# A helical minibinder against Exiguobacterium GrpE

The target is Protein GrpE from Exiguobacterium, possibly a single domain of it: MEENKQNQNLNTEETTEQQTEAETVEVTEEEVVQADLVEEPAAPDFEAQLAEAKASELRLRADFDNFKRRNRIEAENRAKYSSQTIVEKLLPLVDNLDRALQIESDNEETKSVLAGVEMVKRQLVETLQNEGVIEIPAVGEAFDPNLHQAVVQEPSEEHESGVVTAEFQKGYKLHDRVIRPSMVKVAE

The starting binder has 66 residues: SSDLDEIDRFFDRAERVLRNSELFRELRGIYRSFEDIARDNPGARSIVALLMNQVRAVVRALLDSQ

Predicted complex (target, then binder):
């Protein structure tokens, strides 16, 4: 027993009437846009508004130009010193090669090794120079706390007070930055 | 041996990652120079190996900075 016929609907007559309401909404939106134009902070003096807008643009342009310049300088500095950590790890290798080359021997195998080590040290020093690493001058120079670290101070007959008389560990700069000070003895 | 194979694989990786690094090429050349010294002077092999370890440690640090 099926009693579904009373559930019939009234669908077909509503389709035509839906299009009329869409156009009414469009008119309302147009008035909102016009109200936006009226609500601008409209001093009647457009010359003053233009002058303020131009001044604001000039400030923004100056700020942006300063930001660009600062960013360029910072990027140049990062590139300039990008190898500092790796260079700092190479310095103990140079120190070890220098220590090994202080050995003197009449043994032919030892002489052959030392000659080979000297060639490698030269290559390493050239590698460091290519990266912008410069050895800090030390013996015979005036002590400079920006360049040198005095670990011993003693009277000297050969050097004036305040002069570096010995170097215990070489110091280095990467370009203009001291990455390791020289460890030195200074005449009192 | 497996240690030499591990070192070869390490440098193979370093060459792929650091192929545009002039610093790597110079460090690799230094490492090869130490290999030549050790080959030509068997009695110094242990001392030269310590220096070679230092070069590899620097190359590893260079890799890690990428």
């Amino acid at each position: 027993m099926e009693e579904n016929k009373q559930n019939q609907n009234l669908n077909t007559e509503e389709t035509t009437e839906q299009q009329t309401e869409a156009e009414t909404v469009e008119v309302t939106e147009e008035e909102v846009v016009q109200a936006d134009l009226v609500e601008e902070p409209a001093a009647p003096d457009f010359e003053a508004q233009l002058a303020e807008a131009k001044a604001s643009e000039l400030r923004l342009r100056a700020d942006f130009d300063n930001f660009k310049r600062r960013n360029r300088i910072e990027a140049e500095n990062r590139a300039k010193y990008s190898s500092q950590t790796i260079v700092e790890k190479l310095l103990p290798l140079v120190d070890n090669l220098d220590r090994a080359l202080q050995i003197e021997s009449d043994n032919e195998e030892t002489k052959s090794v030392l000659a080979g080590v000297e060639m490698v040290k030269r290559q390493l020093v050239e590698t460091l120079q290519n990266e912008g690493v410069i050895e800090i001058p030390a013996v015979g120079e005036a002590f400079d706390p920006n360049l040198h670290q005095a670990v011993v101070q003693e009277p000297s007959e050969e050097h004036e007070s305040g002069v570096v008389t010995a170097e215990f560990q070489k110091g280095y700069k990467l370009h203009d930055r001291v990455i390791r000070p020289s460890m030195v003895k200074v005449a009192e | 041996s497996s240690d030499l194979d591990e070192i070869d694989r390490f440098f193979d990786r370093a060459e792929r990652v650091l192929r545009n690094s002039e610093l790597f090429r110079e460090l690799r050349g230094i490492y090869r120079s130490f290999e030549d010294i050790a080959r030509d002077n068997p009695g110094a092999r242990s001392i030269v190996a310590l220096l070679m370890n230092q070069v590899r440690a620097v190359v590893r640090a260079l890799l890690d900075s990428q």

The site is a helical surface where target I86, L90, L93, L97, V113, V120 and L124 form a hydrophobic strip, bordered by polar residues such as N96, E109, Q123, T127 and E131. The binder lays its second and third helices along it.

All structures here are predicted, and every binding outcome is inferred from them rather than measured. Each variant edits the best binder so far, called the reference.

## The loop and the ends of the strip

With N41F+G43S+V58A, predicted affinity increases over the starting design. Binder N41 touches only target V113, whereas F41 also reaches E109 and S112. Binder S43 hydrogen-bonds to target E109, as the glycine backbone does, and A58 keeps valine's contacts with target K89 and L90. Binder L62 gains target T85, while hydrogen bonds from binder E26 and S33 to target T127 and Q123, respectively, disappear. No single edit can take the credit, and all three carry forward.

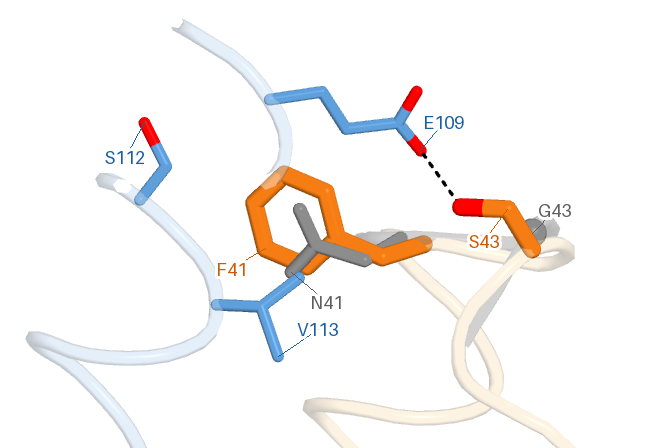
N41F and G43S beside target E109, S112 and V113, with old side chains gray, new ones orange and target residues blue. These views use one predicted model apiece and draw its polar contacts as dashes; the discussion ignores those that don't recur across predictions.

The S33V+I37T+A58E variant is predicted to perform far worse than the reference. In the reference, binder S33 grazes target V120 and Q123, I37 rests on target G116 and V117, and A58 meets target K89 and L90. The variant has no reliable pose. Polar groups at 37 and 58 may suit those largely nonpolar contacts poorly, but the edits cannot be separated.

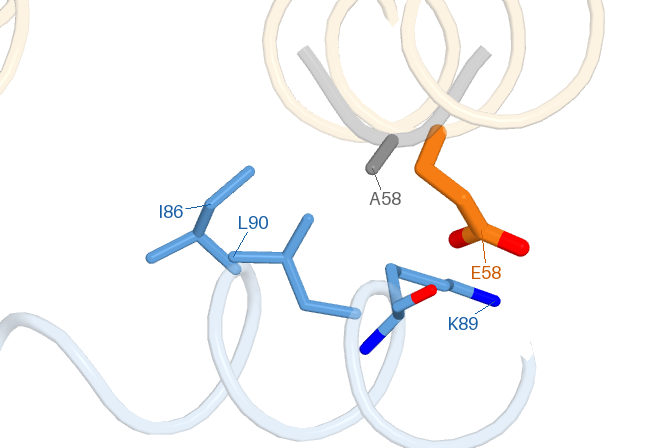
A58E overlaid on the reference pose, near target I86, K89 and L90.

## Helix 2 and its surroundings

L27M makes predicted binding much weaker. Binder L27 sits against target L90, and with methionine the binder cannot be placed confidently. Both side chains are hydrophobic, so leucine's branched shape probably matters.

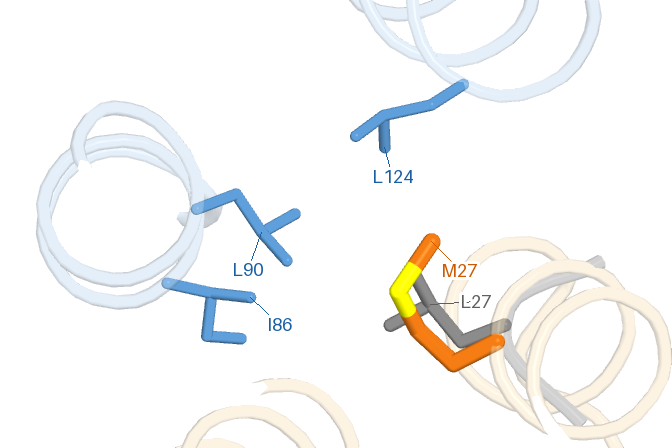
L27M with target I86, L90 and L124.

What L27M+F34Q+F41L produces is far weaker modelled binding. Besides altering position 27, it removes the ring of binder F34 from target L97 and V120, and that of F41 from target E109, S112 and V113. No dependable pose emerges. Since L27M alone is so costly, we learn little about the other edits.

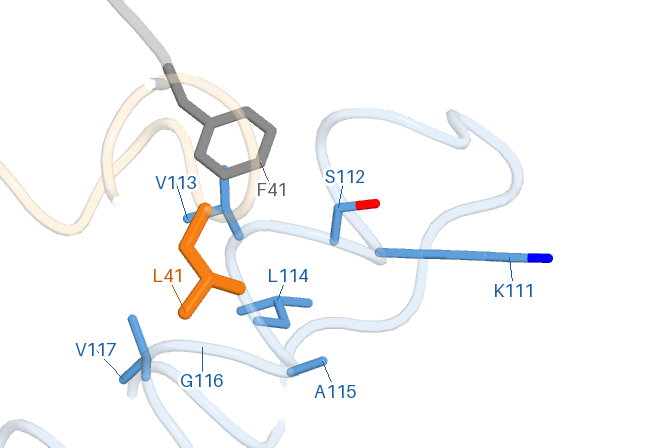
F41L superposed on the reference pose, beside target K111 through V117.

Following E26F, computed affinity decreases sharply. In the reference, binder E26 hydrogen-bonds to target Q123 and lies against T127. The variant's placement is uncertain, but a phenyl ring cannot make that bond and may be too bulky for this polar border.

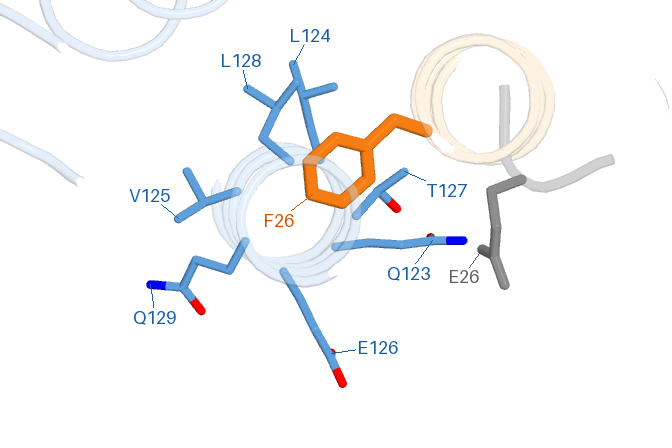
E26F laid onto the reference pose, alongside target Q123 through Q129.

Against the target, E26P+S33G is expected to perform much worse than the reference, and its pose is unresolved. It removes the same glutamate, along with the serine that brushes target V120 and Q123. Proline and glycine both tend to destabilize helices, so helix 2 itself may suffer.

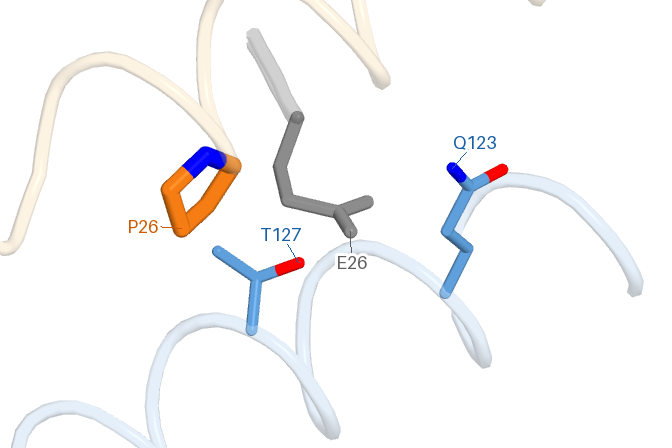
E26P overlaid on the reference pose, with target Q123 and T127.

N20E makes modelled binding far weaker. Binder N20, in the loop before helix 2, only skims target S83 and E131, and the variant gives no trustworthy pose. Such light contact hardly explains the loss, though repulsion from target E131 or a changed loop conformation might.

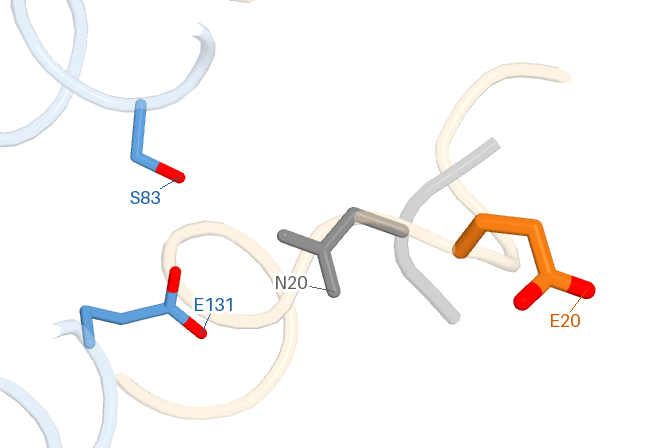
N20E superposed on the reference pose, near target S83 and E131.

I37Y+A44F+V59I produces much weaker predicted binding. In the reference, binder I37 covers target G116 and V117, A44 meets target V113, and V59 just reaches target I86. All three side chains grow, and the binder finds no convincing placement. Crowding by the two rings is plausible, although neither is tested alone.

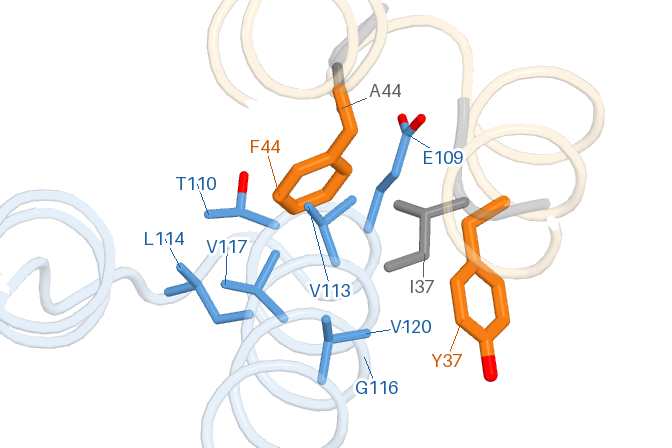
I37Y and A44F laid onto the reference pose, around target V113, G116, V117 and their neighbours.

With I30H, predicted affinity falls steeply. Binder I30 nestles against target Q123 and L124. Histidine's contacts cannot be assigned with confidence, but a flat, polar ring is probably a poor substitute for aliphatic packing here.

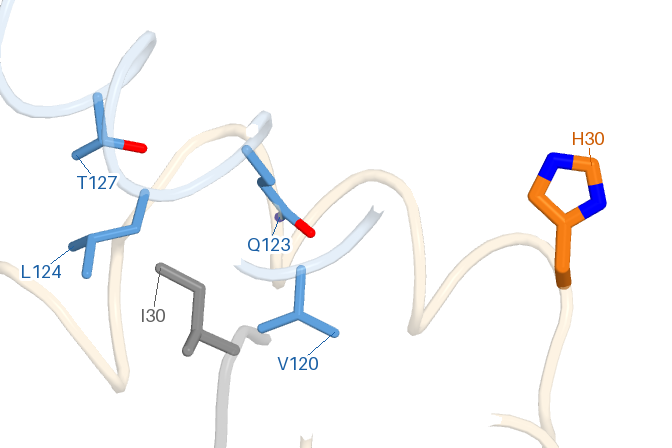
I30H overlaid on the reference pose, among target V120, Q123, L124 and T127.

The L23S variant is computed to perform far below the reference. Binder L23 leans on target E131, and the serine variant has no well-defined pose. Even beside a charged residue, nonpolar bulk seems useful, perhaps to cover the glutamate's methylenes or to support the binder's own fold.

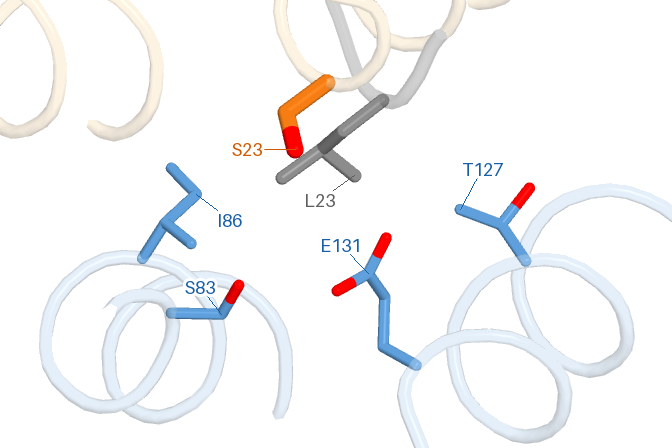
L23S with target S83, I86, T127 and E131.

## Helix 3 and the flanking contacts

L51F makes predicted binding much stronger. Binder L51 contacts target L93 and L97, and phenylalanine keeps both while adding N96. The larger ring probably fills this part of the strip more completely. Elsewhere, binder L23 regains target I86 and binder E26 regains its hydrogen bond to target T127, while binder A58 and L62 lose target K89 and T85, respectively. L51F joins N41F+G43S+V58A in the reference.

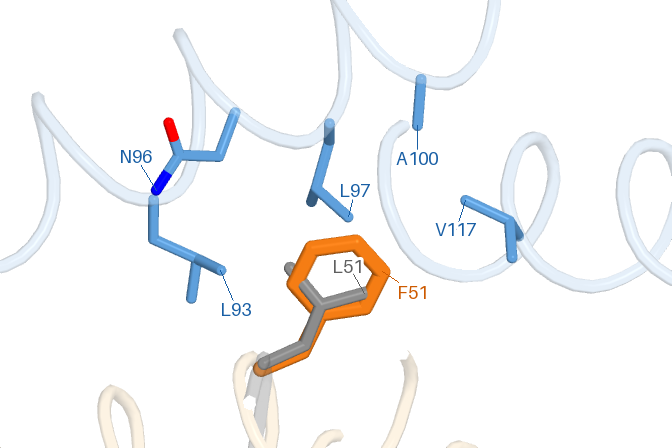
L51F among target L93, N96, L97, A100 and V117.

What L23I+F34W+F41H produces is far weaker computed binding. Binder I23 still meets target I86 and E131, and W34 still meets target L97 and V120. Binder H41 keeps target E109 and V113 and now hydrogen-bonds to S112. These similar contacts explain little, but the surroundings shift. Binder E22 approaches the like-charged target E131, the bond from binder E26 to target T127 breaks, and binder I37 leaves target V117. Binder A58 also trades target L90 for K89, and binder L62 regains target T85. The new shapes may together seat the binder less well.

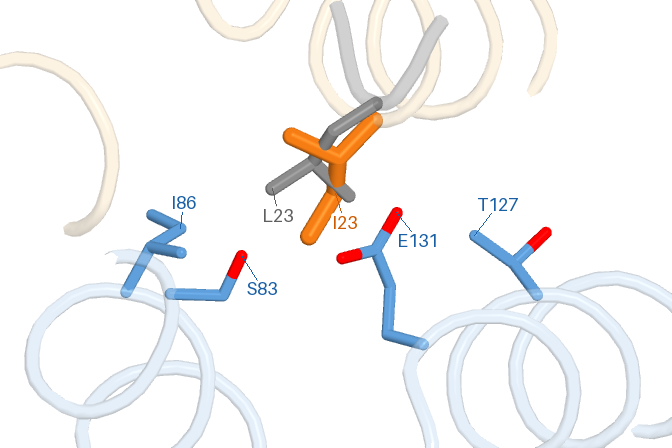
L23I beside target S83, I86, T127 and E131.

After L4I+F41H+F51P, modelled affinity decreases greatly. Binder position 4 has no consistent target contact before or after. Of the contacts made by the two phenylalanines, H41 keeps only target V113 and P51 only target L93. Proline is the likeliest culprit, since it gives up target N96 and L97 and may distort helix 3, but it is not tested alone.

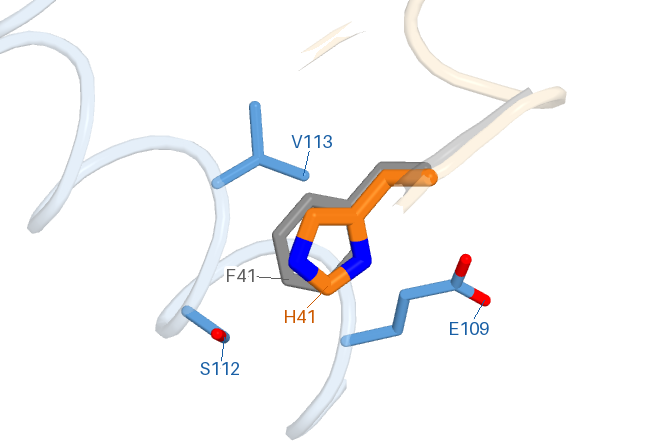
F41H with target E109, S112 and V113.

Against the target, Q54I is predicted to perform far worse than the reference. Binder Q54 lies across target L93 and hydrogen-bonds to N96, whereas the variant cannot be positioned reliably. Isoleucine is shorter and lacks the amide, which suggests that reach and a polar tip matter here.

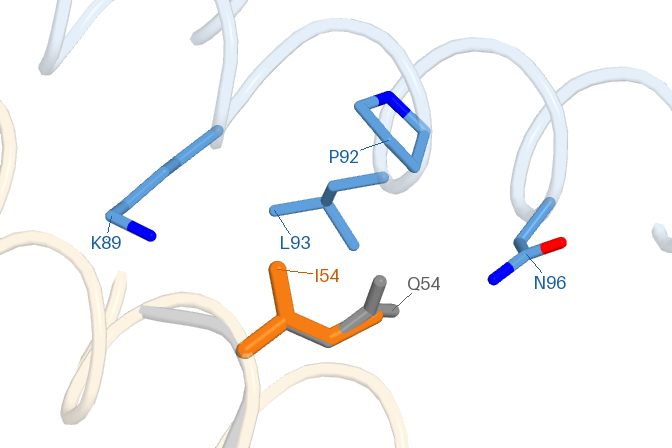
Q54I superposed on the reference pose, near target K89, P92, L93 and N96.

## The rim and the loop

E22K+F41N makes predicted binding stronger. Binder E22 has no persistent target contact, while K22 lightly touches target N130. Restoring asparagine at binder 41 gives up target E109 and S112, leaving V113. The contacts do not account for the gain, though a positive charge near target E131 may help. Neither edit is isolated, but the ring at 41 is evidently dispensable in this setting. Both edits are kept.

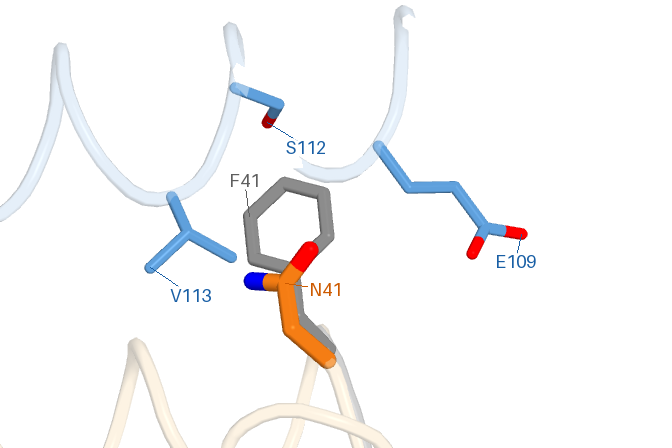
F41N beside target E109, S112 and V113.

## The interface as a whole

The best design carries E22K+G43S+L51F+V58A, has a confidently modelled interface, and is predicted to bind far better than the start: SSDLDEIDRFFDRAERVLRNSKLFRELRGIYRSFEDIARDNPSARSIVALFMNQVRAAVRALLDSQ

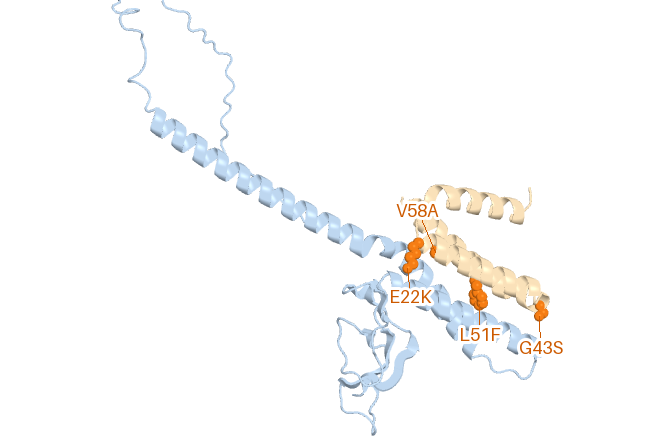
The final complex, with the target pale blue, the binder pale orange and side chains that differ from the start as orange spheres.

The predictions favor closely fitted hydrophobic side chains along two binder helices. The clearest gain is phenylalanine at 51, over target L93, N96 and L97. Single edits also support leucine at 23 against target I86 and E131, leucine at 27 against target L90, and isoleucine at 30 against target Q123 and L124. Binder F34, I37, A44, A58, A61 and L62 complete the nonpolar face, though none is tested alone.

At the border, they favor hydrogen-bonding side chains: binder E26 toward target T127 and binder Q54 toward target N96. Lysine at 22, asparagine at 41 and serine at 43 are supported only in combination.

They argue against making those hydrogen-bonding residues hydrophobic, putting polar side chains at binder 23 or 30, placing glutamate at 20, or even swapping leucine for methionine at 27. With less certainty, they also disfavor proline in the contact helices and large rings at binder 37 and 44.